# A minibinder against an acyl-CoA thioesterase

A serine gives this site its most distinctive feature: it stands where a short loop of glycine and alanines runs into a strand, with a hydroxyl beside exposed backbone groups. The target is an acyl-CoA thioesterase from Elusimicrobiota, possibly one domain of the protein, and the binder is a helical chain of 69 residues.

Target sequence: MNKLQLRIAYADTDTMGVVYYGNYLTFFERGRTEWLREIGLEYKEIEKRGFCFPVTYAECKYKSPAKYDDLITVETRLTDIGAASITCEYEVKCDDKLLAVGKTVHPFVNKDLKVVRFPKDIREIFEKNIEAGHCGK

Starting binder: SNLSDAEIYEIMKDAYNMAAAELRRRGEPDMDEKLEILEEEYEKFSKNRKPSAATPLAMFLGFIAMLLQ

All structures here are computed, and every statement about binding rests on a prediction for the interface, not on a measurement.

At the start, the binder's second helix lies along the target's Gly82 to Ser85 and reaches its Arg117. The third helix covers a largely nonpolar surface that includes the target's Tyr57, Pro107 and Val115. Each candidate is made from, and compared with, the best design so far, called the template.

## 1. D30E/E41N/L67Y

Taken as a set, D30E/E41N/L67Y appears to disfavor binding in the prediction, and it is not kept. In the template, the binder's Glu41 hydrogen-bonds to the target's Ser85 side chain and the backbone of Ala83, Ala84 and Ser85. The binder's Leu67 rests on target Val115, and its Asp30 grazes target Lys114. Asparagine may be too short to replace Glu41, but the candidate has no reliable placement and no change can be singled out.

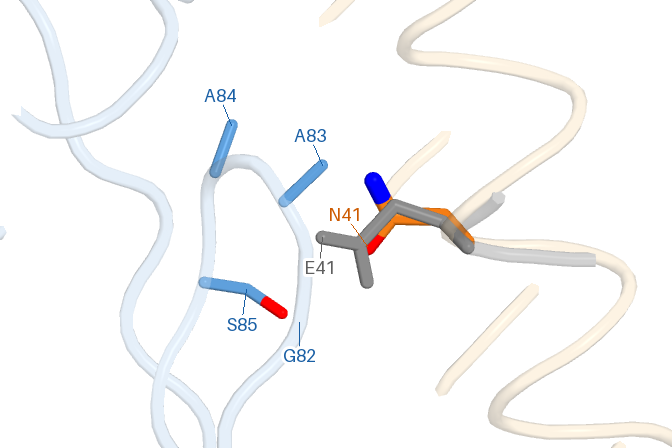
E41N, overlaid on the template's pose near target Gly82 to Ser85, with the old side chain gray, the new one orange and target residues blue. Only one of the repeated predictions is pictured each time, with dashes for its possible hydrogen bonds; the text counts only contacts that most of the models share.

## 2. K50R

If K50R is made in this binder, predicted binding stays about level, so the template stands. Lysine and arginine at this loop position both only brush the target's Lys103. The charge is conserved and no new partner is engaged.

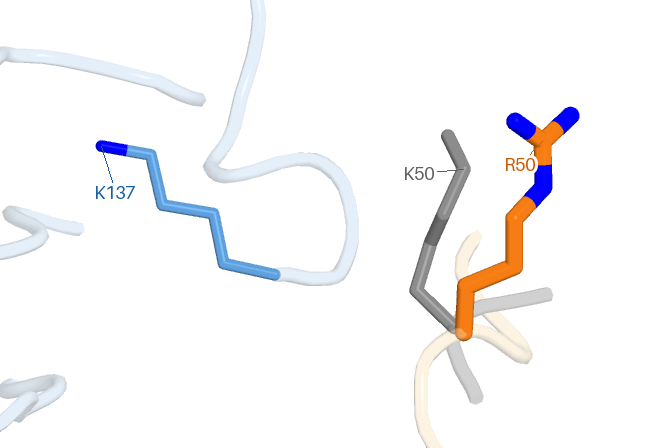
K50R, shown with target Lys137.

## 3. D30L/E40N/Q69E

After D30L/E40N/Q69E, the binder is predicted to hold the target far more loosely than the template does, and the changes are dropped. The binder's Glu40 had lain against target Ala83 and formed a salt bridge with Arg117, which neutral asparagine cannot do. Its terminal Gln69 had touched target Leu113 and hydrogen-bonded to that residue's backbone. Leucine at 30 also removes a negative charge near target Lys114. Any of these may matter, since the candidate's pose is too uncertain to read.

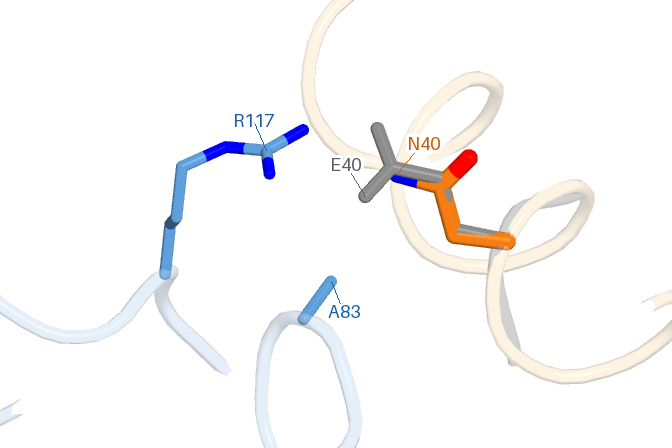
E40N, overlaid on the template's pose beside target Ala83 and Arg117.

## 4. E41L

With E41L, computed affinity falls sharply, and Glu41 is retained. No dependable pose emerges, but here a single change is responsible. A carboxylate can accept hydrogen bonds from backbone amides and a serine hydroxyl, whereas leucine can accept none. The likely cost is leaving the polar groups of target Ala83 to Ser85 without a partner.

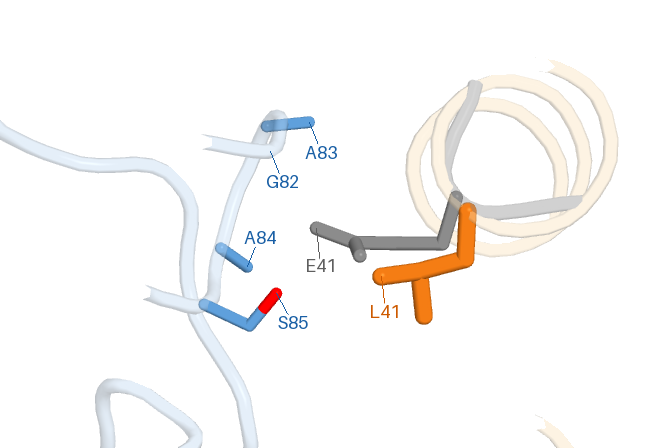
E41L, overlaid on the template's pose at target Gly82 to Ser85.

## 5. N48G

Introducing N48G into the binder leaves its predicted affinity about the same, and the change is not adopted. Neither residue at this loop position has a lasting contact with the target. Elsewhere, binder Ile37 comes to touch target Ala84, and binder Thr55 meets target Tyr57, without evident benefit.

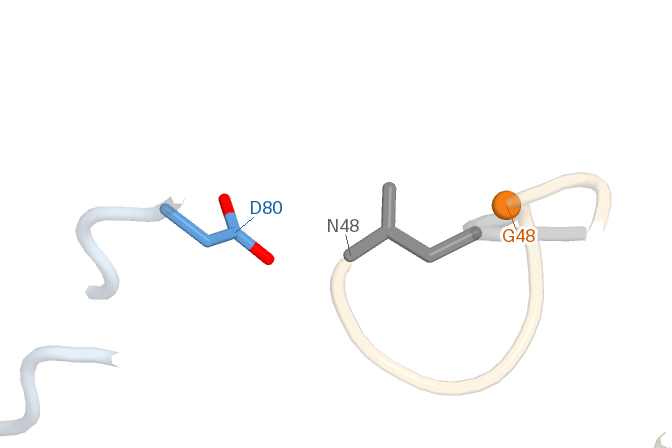
N48G, shown with target Asp80.

## 6. M59W

Taken on its own, M59W appears to disfavor binding in the model, so methionine stays. From the third helix, the binder's Met59 lies against the target's Tyr57, Lys103 and Val105. A flexible chain can follow such a strand surface, while a rigid indole may be too bulky. This remains an inference, as the candidate cannot be placed with confidence.

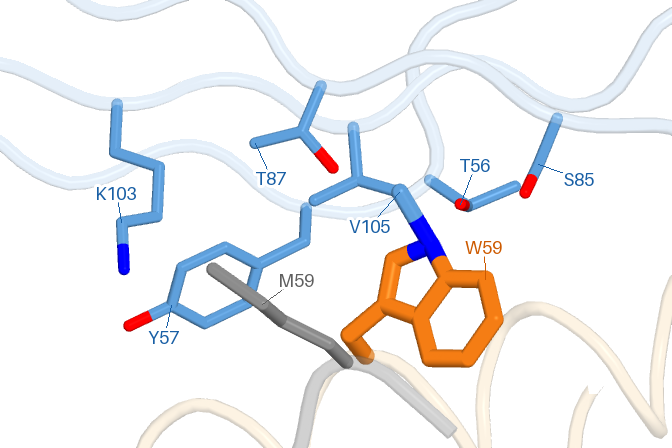
M59W among target Tyr57, Lys103, Val105 and neighboring residues.

## 7. K34Q

If the binder is given K34Q, predicted binding goes up, and this candidate becomes the template. Lys34, on the binder's second helix, had put a positive charge close to the target's Lys114. Glutamine removes that charge and hydrogen-bonds to the backbone of target Val115, while the binder's Glu28 gains a salt bridge with Lys114. Relief of repulsion and the new polar contacts probably both contribute.

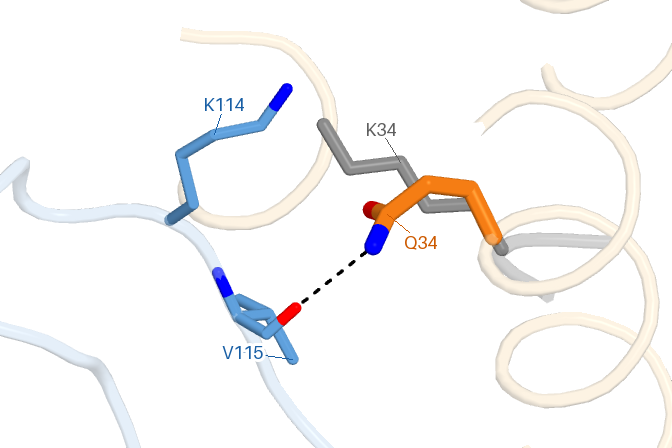
K34Q beside target Lys114 and Val115.

## 8. E28F/F63L/L67H

After E28F/F63L/L67H, the modelled hold on the target is much weaker than the template's, and no credible pose remains. Phenylalanine at binder position 28 cannot keep the salt bridge with target Lys114. Leucine offers less surface than the binder's Phe63, which spans target Ala84, Ser85, Pro107 and Val115, and histidine brings polarity to the contact between binder Leu67 and Val115. These possible costs cannot be separated, and the set is discarded.

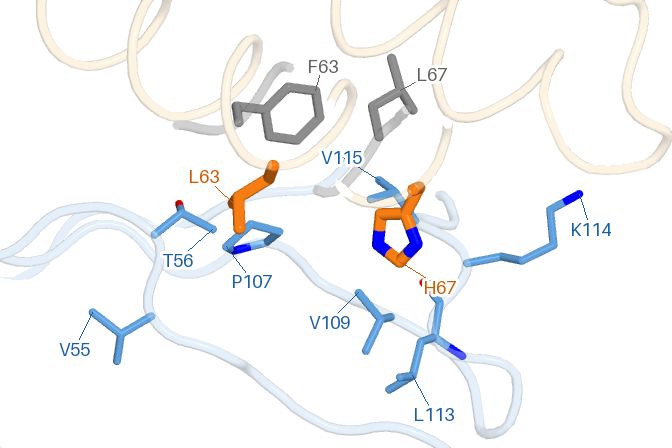
F63L and L67H, overlaid on the template's pose near target Thr56, Pro107, Val109 and Val115.

## 9. K44M/K50R/P51A

With K44M/K50R/P51A, computed affinity rises sharply, and all three changes enter the template. The binder's Lys44 had touched target Asp80 and Gly82, with a salt bridge to Asp80 and a hydrogen bond to Ser85. Methionine gives up those polar bonds and lies against target Ile81 and Gly82, while the binder's Arg50 takes over the salt bridge. Alanine at 51 loses proline's faint contact with target Lys103.

K50R alone was neutral in candidate 2, so its setting seems to matter. Removing Lys44 may free Asp80 for the arginine, and removing the proline may help the loop reach it, but neither is tested alone.

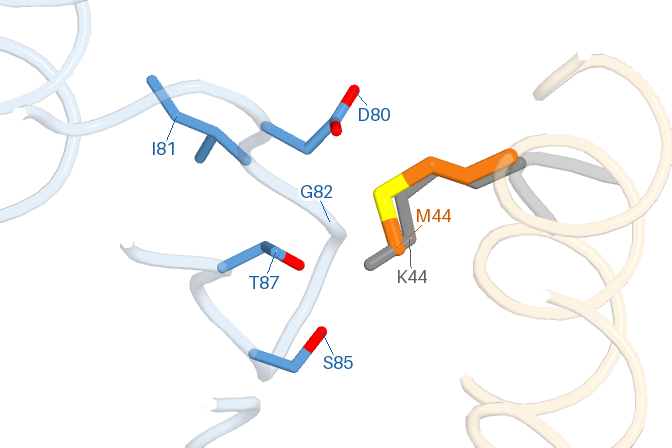
K44M near target Asp80, Ile81, Gly82 and Ser85.

## 10. P56N

Introducing P56N raises the binder's predicted affinity, and the change is carried forward. Neither proline nor asparagine at this position, early in the third helix, steadily touches the target. The binder's Arg50 gains a hydrogen bond to the backbone of target Thr79, while its Met44 loses target Ile81 and its Met59 loses target Lys103. Releasing proline's backbone constraint may let the neighboring loop settle differently, though the contacts only partly explain the gain.

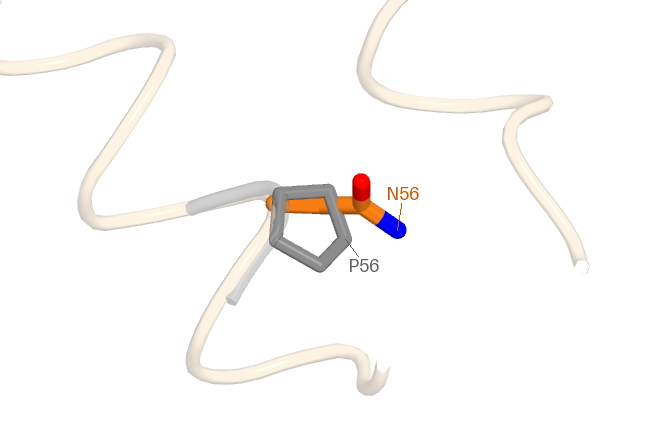
P56N, with no target residue close enough to be drawn.

## 11. A58I

Taken on its own, A58I appears binding-neutral in the prediction, so alanine is kept. Both side chains rest against the target's Tyr57 from the third helix. The larger one finds no additional partner, which suggests spare room here but little to gain from filling it.

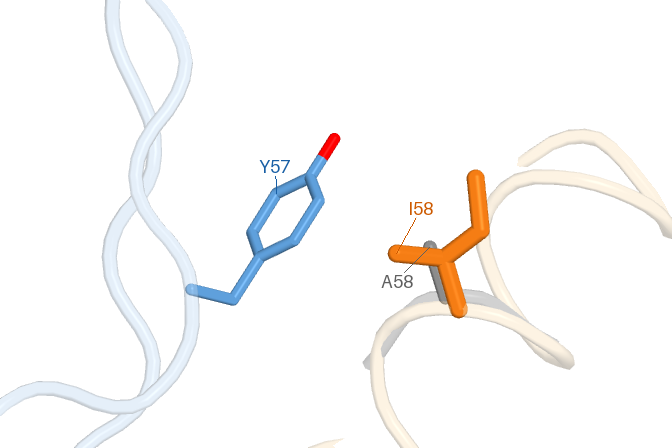
A58I against target Tyr57.

## 12. I37Y/E40V/E41L

If I37Y/E40V/E41L is made, predicted binding drops steeply, the pose becomes uncertain, and the template stands. Tyrosine enlarges the binder's Ile37, which sits against target Val116 and Arg117. Valine removes the charge that paired with Arg117, and leucine removes the acceptor facing target Ala83 to Ser85. E41L alone caused a large loss in candidate 4, so this result says little about the other two changes.

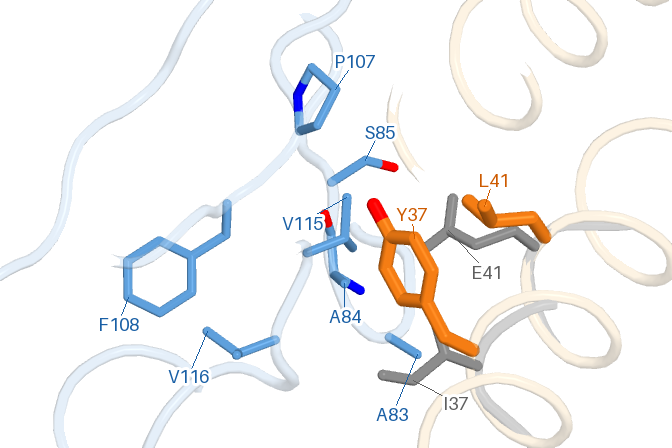
I37Y and E41L, overlaid on the template's pose near target Ala83 to Ser85, Val115 and Val116.

## 13. F45L

After F45L, the binder is expected to hold the target more loosely than the template does, so the change is dropped. The binder's Phe45 only skims target Ser85 and Val105, and leucine makes no lasting contact. More tellingly, the binder's Glu41, a helical turn away, loses its contact with target Gly82 and its hydrogen bonds to the backbone of Ala83 and Ala84. The ring may help position the helix that carries this glutamate.

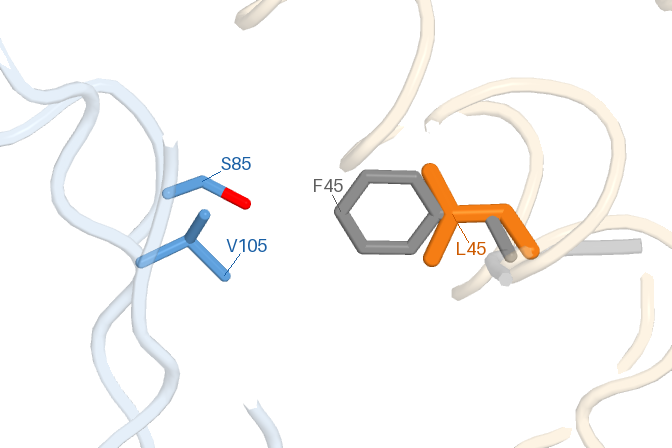
F45L near target Ser85 and Val105.

## 14. I37L/F45Y/Q69N

With I37L/F45Y/Q69N, computed affinity falls, and the template is unchanged. Leucine at binder position 37 keeps target Val116 and Arg117 and adds Ala83, Ala84 and Val115. Tyrosine at 45 skims target Ser85 and Val105 as phenylalanine did, and asparagine at 69 preserves the hydrogen bond to the backbone of target Leu113. These contacts do not explain the loss, but they show that touching more residues need not improve a design.

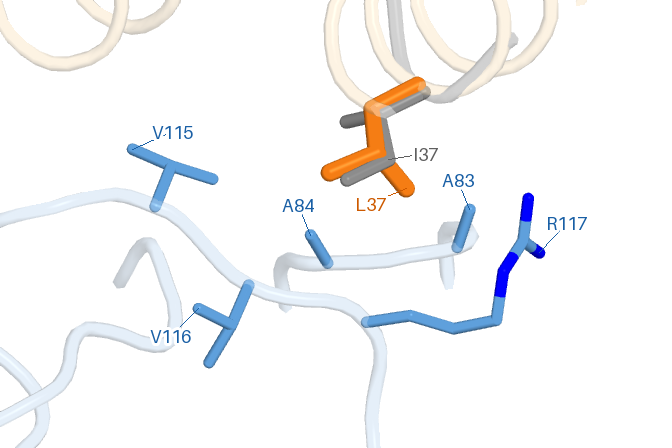
I37L among target Ala83, Ala84 and Val115 to Arg117.

## 15. A20V/E40D/R50S

Introducing A20V/E40D/R50S lowers the binder's predicted affinity, and none is kept. Position 20, in the first helix, makes no steady target contact either way, and aspartate at 40 preserves the contacts with target Ala83 and Arg117. Serine at 50 loses both the salt bridge to target Asp80 and the hydrogen bond to Thr79, and merely grazes Lys103. That is the likeliest cause, although it is not isolated.

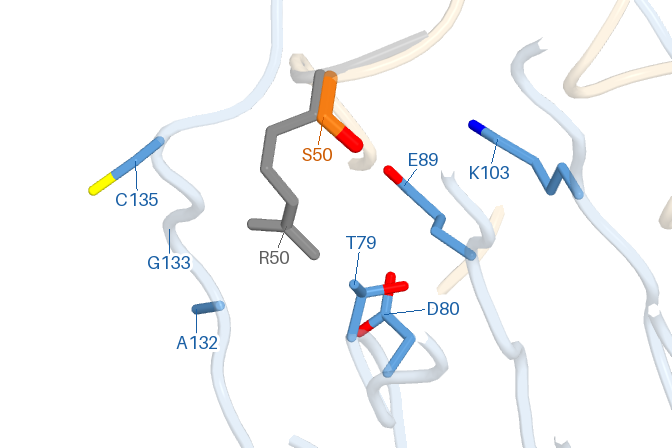
R50S near target Thr79, Asp80, Glu89 and Lys103.

## 16. I37Y

Taken on its own, I37Y appears to disfavor binding strongly in the prediction, so isoleucine stays. Tyrosine keeps the contacts with target Val116 and Arg117, adds Val115 and hydrogen-bonds to the Arg117 backbone. The binder's Arg50 also gains a salt bridge with target Glu89. These gains leave the loss unexplained. The site may be particular about shape, which would also fit the result with leucine in candidate 14.

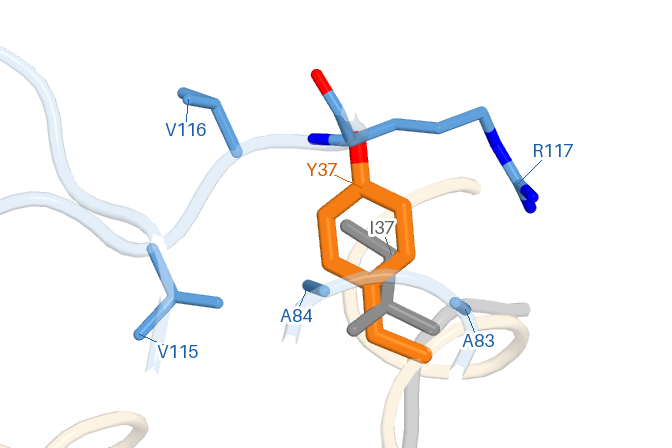
I37Y among target Ala83, Ala84 and Val115 to Arg117.

## 17. L67I

If L67I is made, predicted binding stays put, and so does the template. Isoleucine rests on the target's Val115 just as leucine does, and the binder's Gln34 picks up a contact with target Lys114. Either aliphatic shape seems to serve at this end of the third helix.

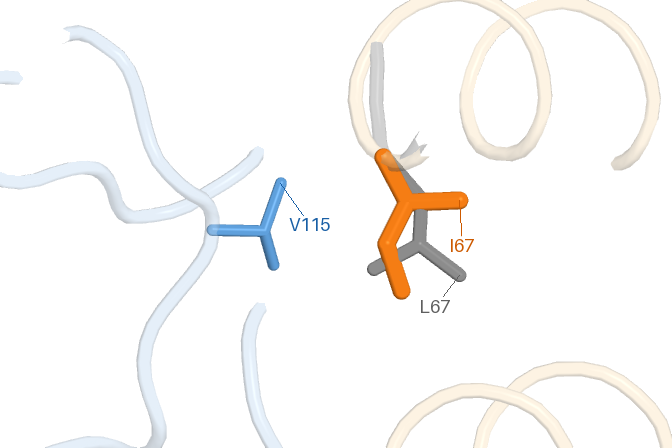
L67I against target Val115.

## What the target asks of a binder

The best design is candidate 10, which carries K34Q/K44M/K50R/P51A/P56N and is predicted, with a confidently modelled interface, to bind far better than the starting binder.

Final binder: SNLSDAEIYEIMKDAYNMAAAELRRRGEPDMDEQLEILEEEYEMFSKNRRASAATNLAMFLGFIAMLLQ

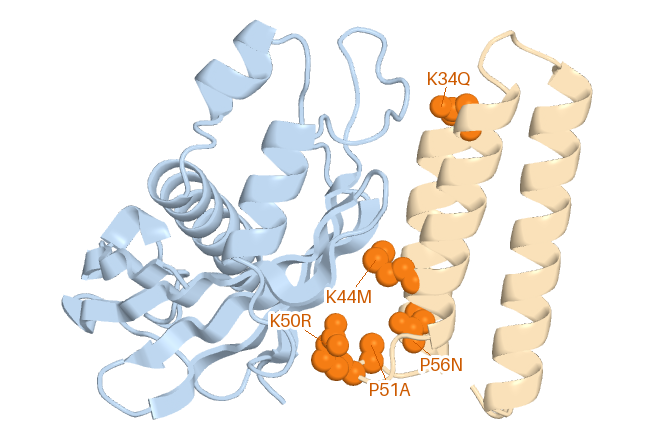
The whole final complex, with the target pale blue, the binder pale orange and the side chains that differ from the start as orange spheres.

On the binder's second helix, the predictions favor glutamate at 41 for the target's Ala83 to Ser85, phenylalanine at 45 to support it, and isoleucine at 37 against target Val116 and Arg117. They favor neutral glutamine over lysine at 34. In the best model, binder Glu28 and Asp30 pair with target Lys114, and binder Glu36 and Glu40 with target Arg117. Across the site, they favor binder Arg50 facing target Thr79 and Asp80, in the company of Met44 and Ala51, and asparagine over proline at 56.

The third helix supplies the nonpolar face: flexible Met59 on target Tyr57 and Val105, Phe63 and Met66 over target Pro107 and Val115, and leucine or isoleucine at 67. The terminal Gln69 bonds to the backbone of target Leu113. Support for Phe63, Met66 and Gln69 comes mainly from the modelled contacts, since none is changed alone.

The predictions argue most clearly against a hydrophobic residue at 41, large aromatic rings at 37 or 59, leucine at 45, and a positive charge beside the target's Lys114.